# Side-chain recognition between a minibinder and Dirigent protein 15

The target was Dirigent protein 15 from Arabidopsis thaliana.

Target sequence: RHESYYGNTKPAKLNEEKVTRVRFYLHDTLSGQNPTAVRIAHANLTGGSASPVGFGSLFVIDDPLTVGPEKHSKEIGNGQGMYVSGCKDLSKFTIVMYADLAFTAGKFNGSSISIFSRNPVAEEVGEREIAIVGGRGKFRMARGFVKVKTNKIDMKTGDAVLRYDATVYHY

Starting minibinder: GSDDLEEKLGTLGVMYLVMMRQEQLKVERAVEANGGVFSEELRKAARKKRREILKEYLDNVVEVLNQ

Co-folded model of the target and the binder:
């Protein structure tokens, strides 16, 4: 009785769409003995870049999410995944981010929002935007966007604290 | 080692370029908001900011070279 890999198809019925706004700070630390962003691959091009953050570098991240921008602010989740340095013109530095922003505190504990987006760091004037393409738990089938603002960046290391203002449409 | 030095200097270079690009775009937006006029006040502010970014970059280069 196994004639296909699929079941029945029928019209969808979805709950009323909701919008949720959350603000948190993501801490991306490249330097030190306990980094949260680690380079796992880089391009080996003729005349290759000496910079670890240059075009063709791939990073795995496990970045804490906090209520405030301070180092010791309450942790409310983690941003986990990866980003690539995706722009050959370093003056237009752009990463492409593939990350899940998972909450471990409050009413969204156990839920997450999914990022797959261009993140144009060098084009930030006040803020920049990245896309929300999905979610898990309370954010299942989510869509939306995050307004990202650099709160602090260490020029030597690239270590950054970034304010994330997420607008999440979900059911 | 020297690989660490190269990596740190390379990162400094990228961050410098990023900050200069952000400043360039900020000035362009400010000029647009001022009816397309790049006033004396805007020019002075832009030069001051660009020199601040350059100074920060150079100070960091010196610090890295002294490590």
């Amino acid at each position: 009785r196994h004639e296909s890999y699929y079941g029945n198809t029928k019209p969808a019925k979805l709950n009323e769409e909701k919008v949720t706004r959350v603000r948190f700070y993501l801490h991306d630390t490249l330097s030190g003995q306990n980094p949260t962003a680690v380079r796992i691959a880089h391009a080996n091009l003729t005349g290759g870049s000496a910079s670890p953050v240059g075009f063709g570098s791939l990073f795995v991240i496990d970045d804490p999410l906090t209520v405030g921008p301070e180092k010791h602010s309450k942790e409310i989740g983690n941003g986990q995944g990866m980003y690539v340095s995706g722009c050959k013109d370093l003056s237009k530095f752009t990463i492409v981010m593939y990350a899940d922003l998972a909450f471990t505190a409050g009413k969204f504990n156990g839920s997450s929002i999914s990022i797959f987006s261009r993140n144009p760091v060098a084009e930030e004037v006040g803020e920049r935007e990245i896309a929300i393409v999905g979610g898990r738990g309370k954010f299942r089938m989510a869509r939306g966007f995050v307004k990202v603002k650099t709160n602090k960046i260490d020029m030597k290391t690239g270590d950054a604290v970034l304010r994330y203002d997420a607008t999440v449409y979900h059911y | 080692g020297s690989d660490d030095l190269e990596e740190k200097l390379g990162t400094l270079g990228v961050m410098y370029l990023v900050m200069m690009r952000q400043e360039q775009l900020k000035v362009e937006r400010a000029v647009e908001a001022n009816g397309g006029v790049f006033s004396e006040e805007l020019r002075k502010a832009a030069r001051k900011k660009r020199r601040e970014i350059l100074k920060e970059y150079l100070d960091n280069v010196v610090e890295v070279l002294n490590q």

All structures described here were predicted by computation, and all effects were calculated from their interfaces rather than measured.

## The first helix and the target's loops around Glu124 and Met155

The first trial made the change Gln22Arg in the binder's first helix, where glutamine hydrogen-bonded to the target's Val121 backbone and lay against Ala122 and Glu124. Computed binding went up, and this design became the running best. Arginine kept those contacts and added a salt bridge to Glu124 and a hydrogen bond to target Thr150, which probably outweighed repulsion from the target's nearby Arg128.

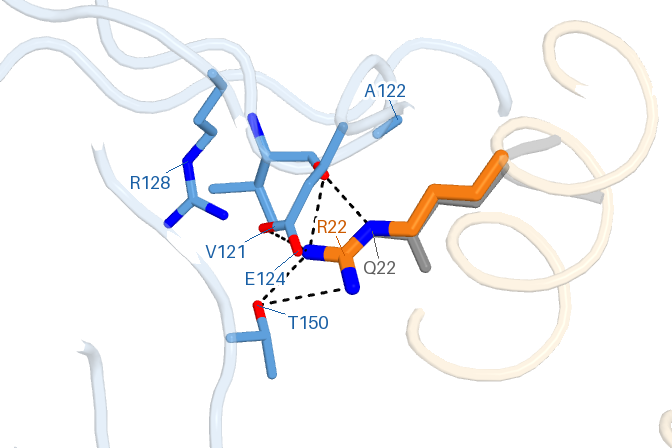
Gln22Arg, with the old side chain gray, the new one orange, and target Val121, Ala122, Glu124, Arg128 and Thr150 blue. These views use one predicted model apiece and draw its polar contacts as dashes; the text follows the consensus of the predictions, so the two can differ.

Met19Val replaced a side chain resting on target Ile153. It was predicted to weaken binding greatly and was dropped. Valine touched target Met155 instead, and binder Val18 lost target Val121, suggesting that the shorter, branched residue seated the helix less well in this design.

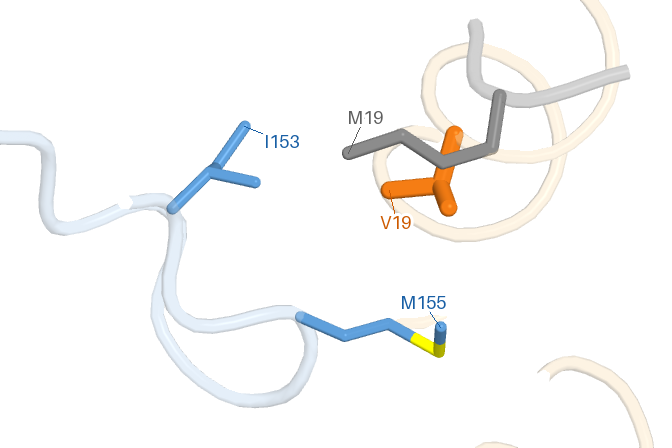
Met19Val beside target Ile153 and Met155.

Glu7Tyr/Arg22Tyr/Arg29Met replaced the binder's salt-bridge partners for target Arg39 and Glu124, along with an arginine touching target Val125. Computed binding fell sharply, and the running best stood. The binder could not be placed reliably, so no new contacts could be read. Losing both charge pairs was a plausible cause.

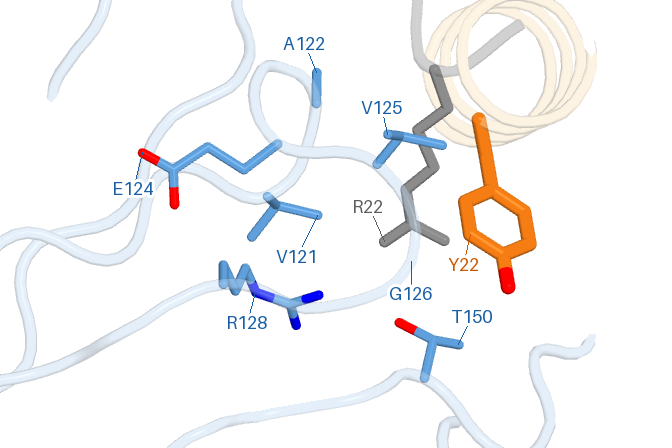
Arg22Tyr, one of the three changes, near target Val121, Glu124, Arg128 and Thr150.

Leu12Ser put a small polar residue where leucine had leaned on target Met155 and Lys156. Computed binding went down slightly, so leucine stayed. Serine hydrogen-bonded to the Lys156 backbone, perhaps not quite repaying the lost nonpolar contact.

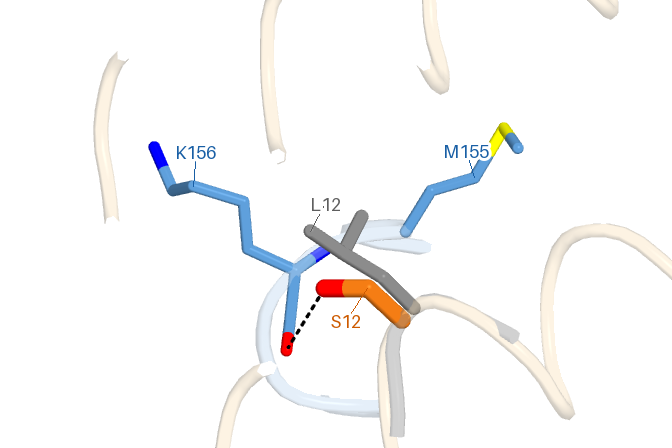
Leu12Ser next to target Met155 and Lys156.

Met15Ala/Arg22His/Leu25Lys altered the arginine paired with target Glu124, a methionine lying on target Ile153 and Met155, and a leucine against target Glu123 and Val125. The set was predicted to weaken binding severely and was discarded. No dependable arrangement of the complex emerged, though the loss of hydrophobic packing and of the salt bridge could both have contributed.

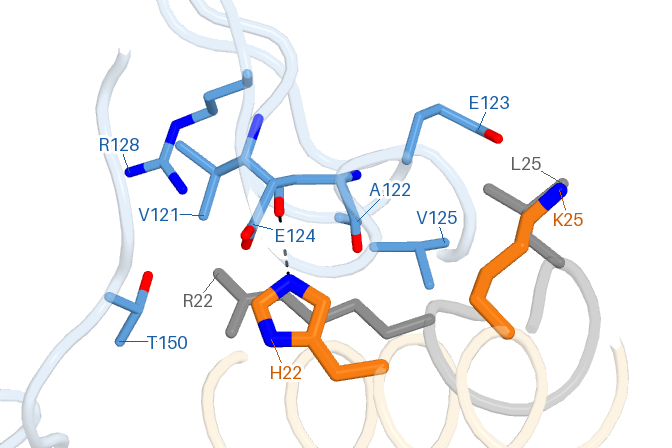
Arg22His and Leu25Lys along the target loop from Val121 to Val125.

Lys26Met removed the charge from a side chain touching target Val125. Computed binding was essentially unchanged, and lysine was retained. Methionine touched the same valine, so the charge probably mattered little.

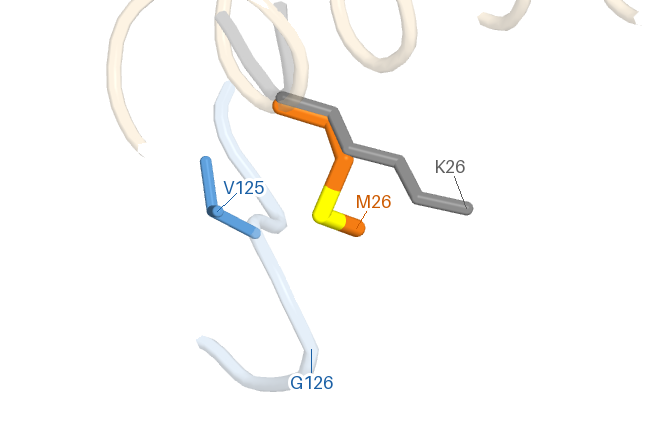
Lys26Met beside target Val125 and Gly126.

Arg22Tyr was then tried alone, replacing the arginine that bonded to target Val121, Glu124 and Thr150. Computed binding dropped steeply, and the running best kept arginine. The binder's placement was again uncertain, but a rigid, neutral ring would be unlikely to reproduce those polar bonds. This change alone could have accounted for the loss in the third trial.

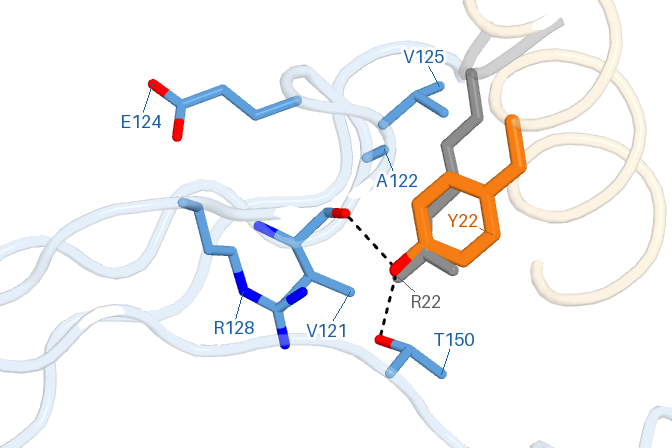
Arg22Tyr among target Val121, Ala122, Glu124, Arg128 and Thr150.

## Both helices at the target's Met155 and Lys156

Glu6Asp/Met19Ala/Asn60Ala shortened binder residues that respectively grazed target Ala50, rested on Ile153 and touched Lys156. The combination was predicted to weaken binding and was set aside. Ala60 still met target Lys156, but binder Glu63 and Val64 no longer packed against it, and Ala19 only brushed target Met155. Thinner packing around this loop was a likely reason, with no single change isolated.

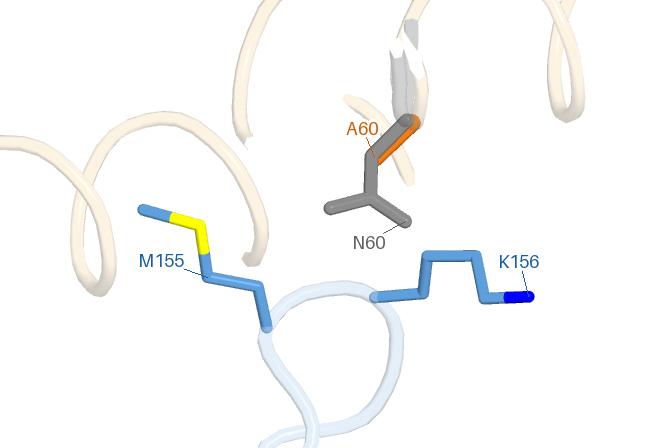
Asn60Ala facing target Met155 and Lys156.

Leu12Ser/Met19Val/Val64Ile revisited the leucine on target Met155 and Lys156 and the methionine on target Ile153, and enlarged a second-helix valine touching Lys156. Computed binding went up slightly, and all three changes entered the running best. Ser12 and Ile64 lay against target Lys156, Val19 and binder Ile53 met target Met155, and the backbone of binder Gly10 hydrogen-bonded to target Ser51. Two of these changes had been unfavorable alone, one greatly so, which suggested that the three fitted around the loop as a group. Val64Ile was never tried by itself.

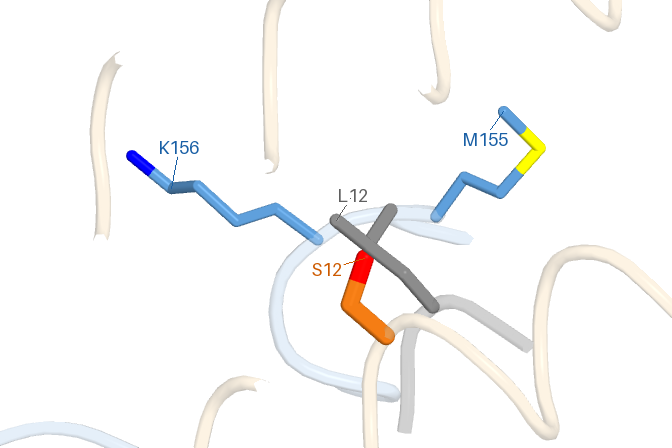
Leu12Ser, from the triple change, with target Met155 and Lys156.

Glu56Met made a second-helix neighbor of target Met155 nonpolar. Computed binding held about level, and the change was not kept. The new methionine also touched Met155, while binder Tyr16 gained that contact and binder Ile53 lost it, possibly an even trade.

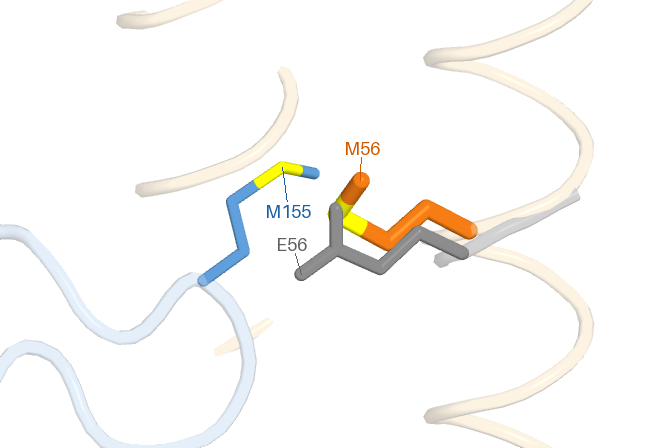
Glu56Met alongside target Met155.

## The first helix near the target's Val53 and Phe93

Leu17Ile/Val18Leu/Arg21His involved a leucine on target Leu90, a valine among target Phe93, Val121 and Ala122, and an arginine touching Ala122 and salt-bridged to target Glu123. Predicted binding hardly moved, leaving the running best in place. Ile17 added contact with target Ser91, and His21 hydrogen-bonded to that serine's backbone. These gains may have offset the lost salt bridge and Leu18's separation from Phe93.

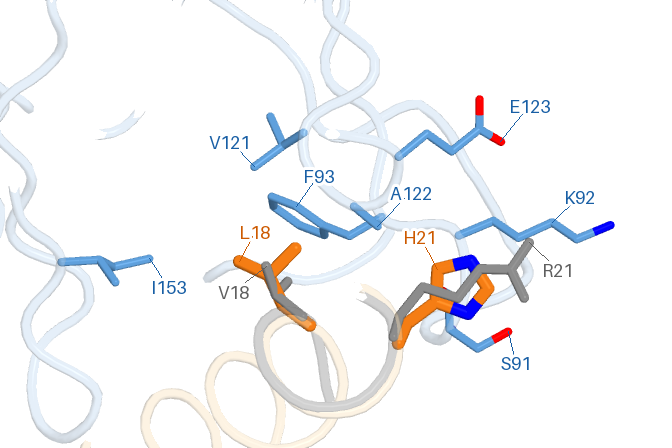
Arg21His and Val18Leu near target Ser91, Phe93, Val121, Ala122 and Glu123.

Val14Phe enlarged a side chain nestled among target Val53, Leu90 and Phe93. Computed binding stayed about the same, and valine remained. The ring kept Val53 and Phe93 but exchanged Leu90 for target Gly54, apparently shifting the packing without improving it.

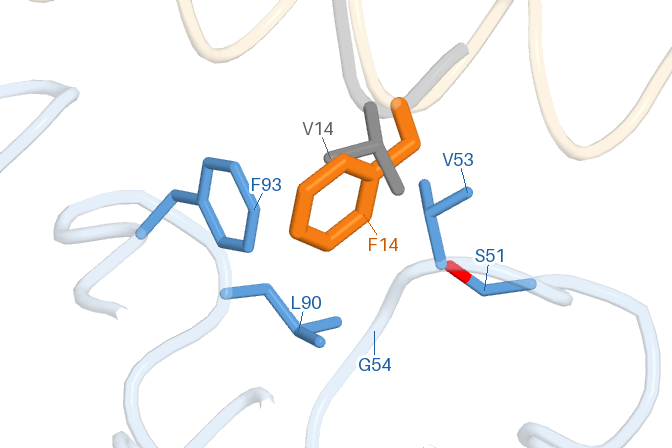
Val14Phe amid target Val53, Gly54, Leu90 and Phe93.

Val14Glu brought a charge to the same cluster of target Val53, Leu90 and Phe93. It was predicted to weaken binding and was rejected. Glutamate hydrogen-bonded to target Ser51 and the backbones of Val53 and Gly54, but lost Phe93. The new bonds probably failed to cover the cost of stripping water from a carboxylate beside nonpolar residues.

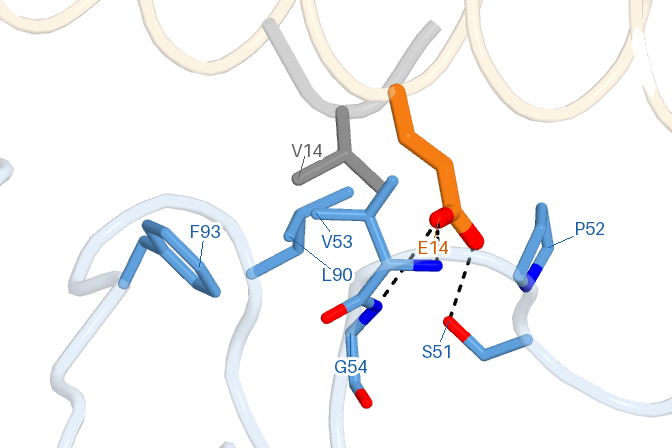
Val14Glu with target Ser51, Pro52, Val53, Gly54, Leu90 and Phe93.

Thr11Ile replaced a threonine that touched only target Thr157. The change was predicted to strengthen binding and joined the running best. Isoleucine kept Thr157 and also reached target Leu30 and Val53. Branched like threonine but larger and without a hydroxyl, it likely covered these hydrophobic residues better.

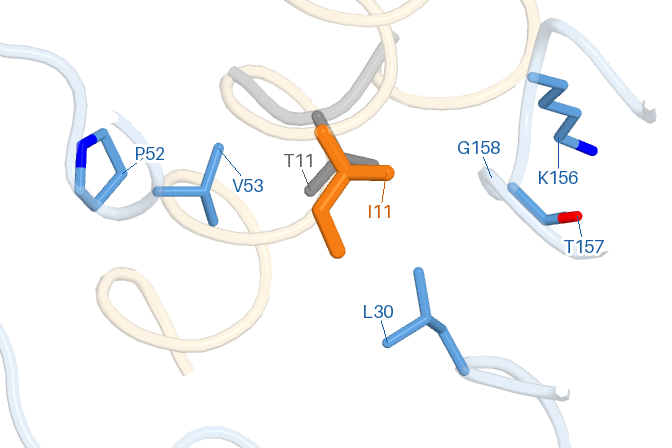
Thr11Ile between target Leu30, Val53 and Thr157.

Gly10Tyr/Val18Leu/Arg22Asn changed a glycine that skimmed target Ser51, Pro52 and Val53, the valine on target Phe93, Val121 and Ala122, and the arginine paired with target Glu124. Computed binding went far down, and none of the changes was kept. No trustworthy model of the complex resulted. Asparagine lacked arginine's reach and charge, and tyrosine might have crowded the target loop, but their effects could not be separated.

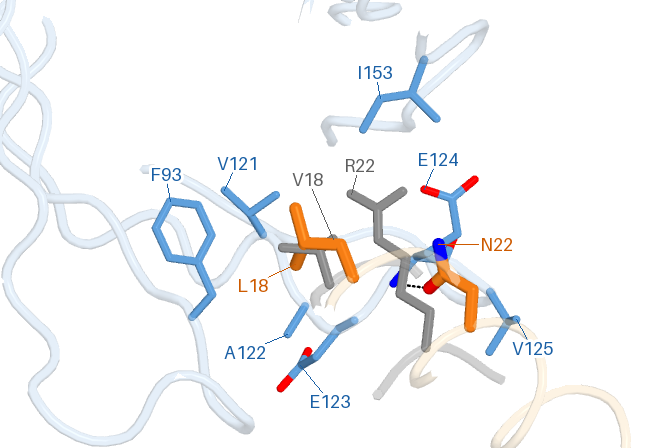
Arg22Asn and Val18Leu near target Phe93, Val121, Ala122 and Glu124.

## The rim at the target's Arg39

Glu7Asp shortened an acid that lay against target Arg39 and formed a salt bridge with it. Computed binding was much the same, so glutamate stayed. Aspartate preserved the bridge and touched target Pro52, suggesting that either acid could serve.

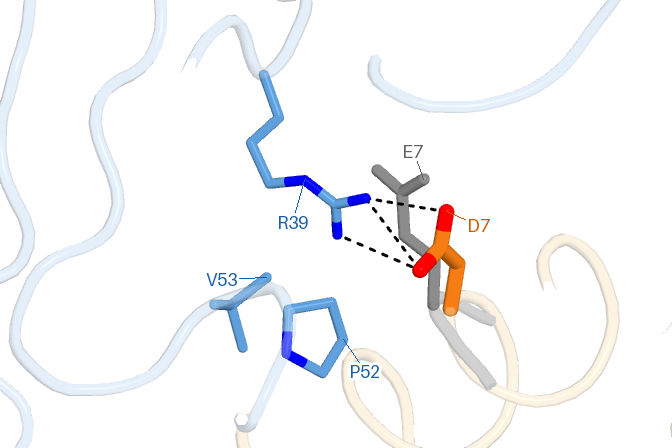
Glu7Asp beside target Arg39, Pro52 and Val53.

## The interface as a whole

The best design overall carried Thr11Ile/Leu12Ser/Met19Val/Gln22Arg/Val64Ile. It was predicted to bind far more strongly than the starting design, and its interface was modelled with confidence.

Final sequence: GSDDLEEKLGISGVMYLVVMRREQLKVERAVEANGGVFSEELRKAARKKRREILKEYLDNVVEILNQ

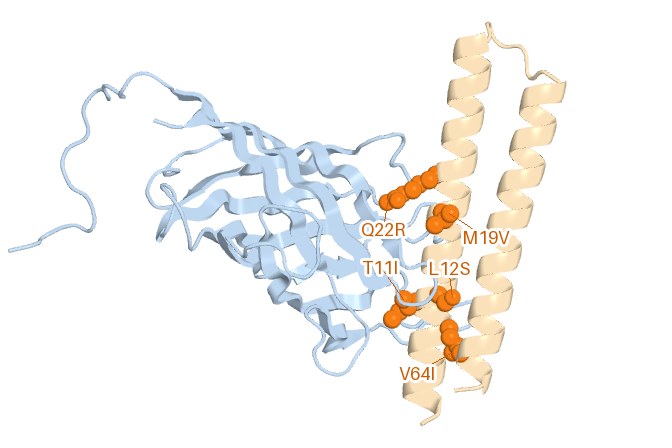
The final complex, with the target pale blue, the binder pale orange, and side chains that differ from the start as orange spheres.

The predictions favored arginine at binder position 22, within reach of the target's Glu124, Thr150 and Val121 backbone. They also favored a nonpolar face on the first helix: isoleucine at 11 against target Leu30 and Val53, and valine or phenylalanine at 14 against target Val53 and Phe93. Binder Met15, Val18 and Leu25 continued that face, although none was tested alone.

Around target Met155 and Lys156, the predictions slightly favored binder Ser12, Val19 and Ile64 as a set. The edges were more tolerant, accepting either acid at binder position 7 opposite target Arg39, and methionine at 26 or 56. The changes to avoid, by these predictions, were replacing binder Arg22, placing an acid at 14, and shortening 12 or 19 in isolation.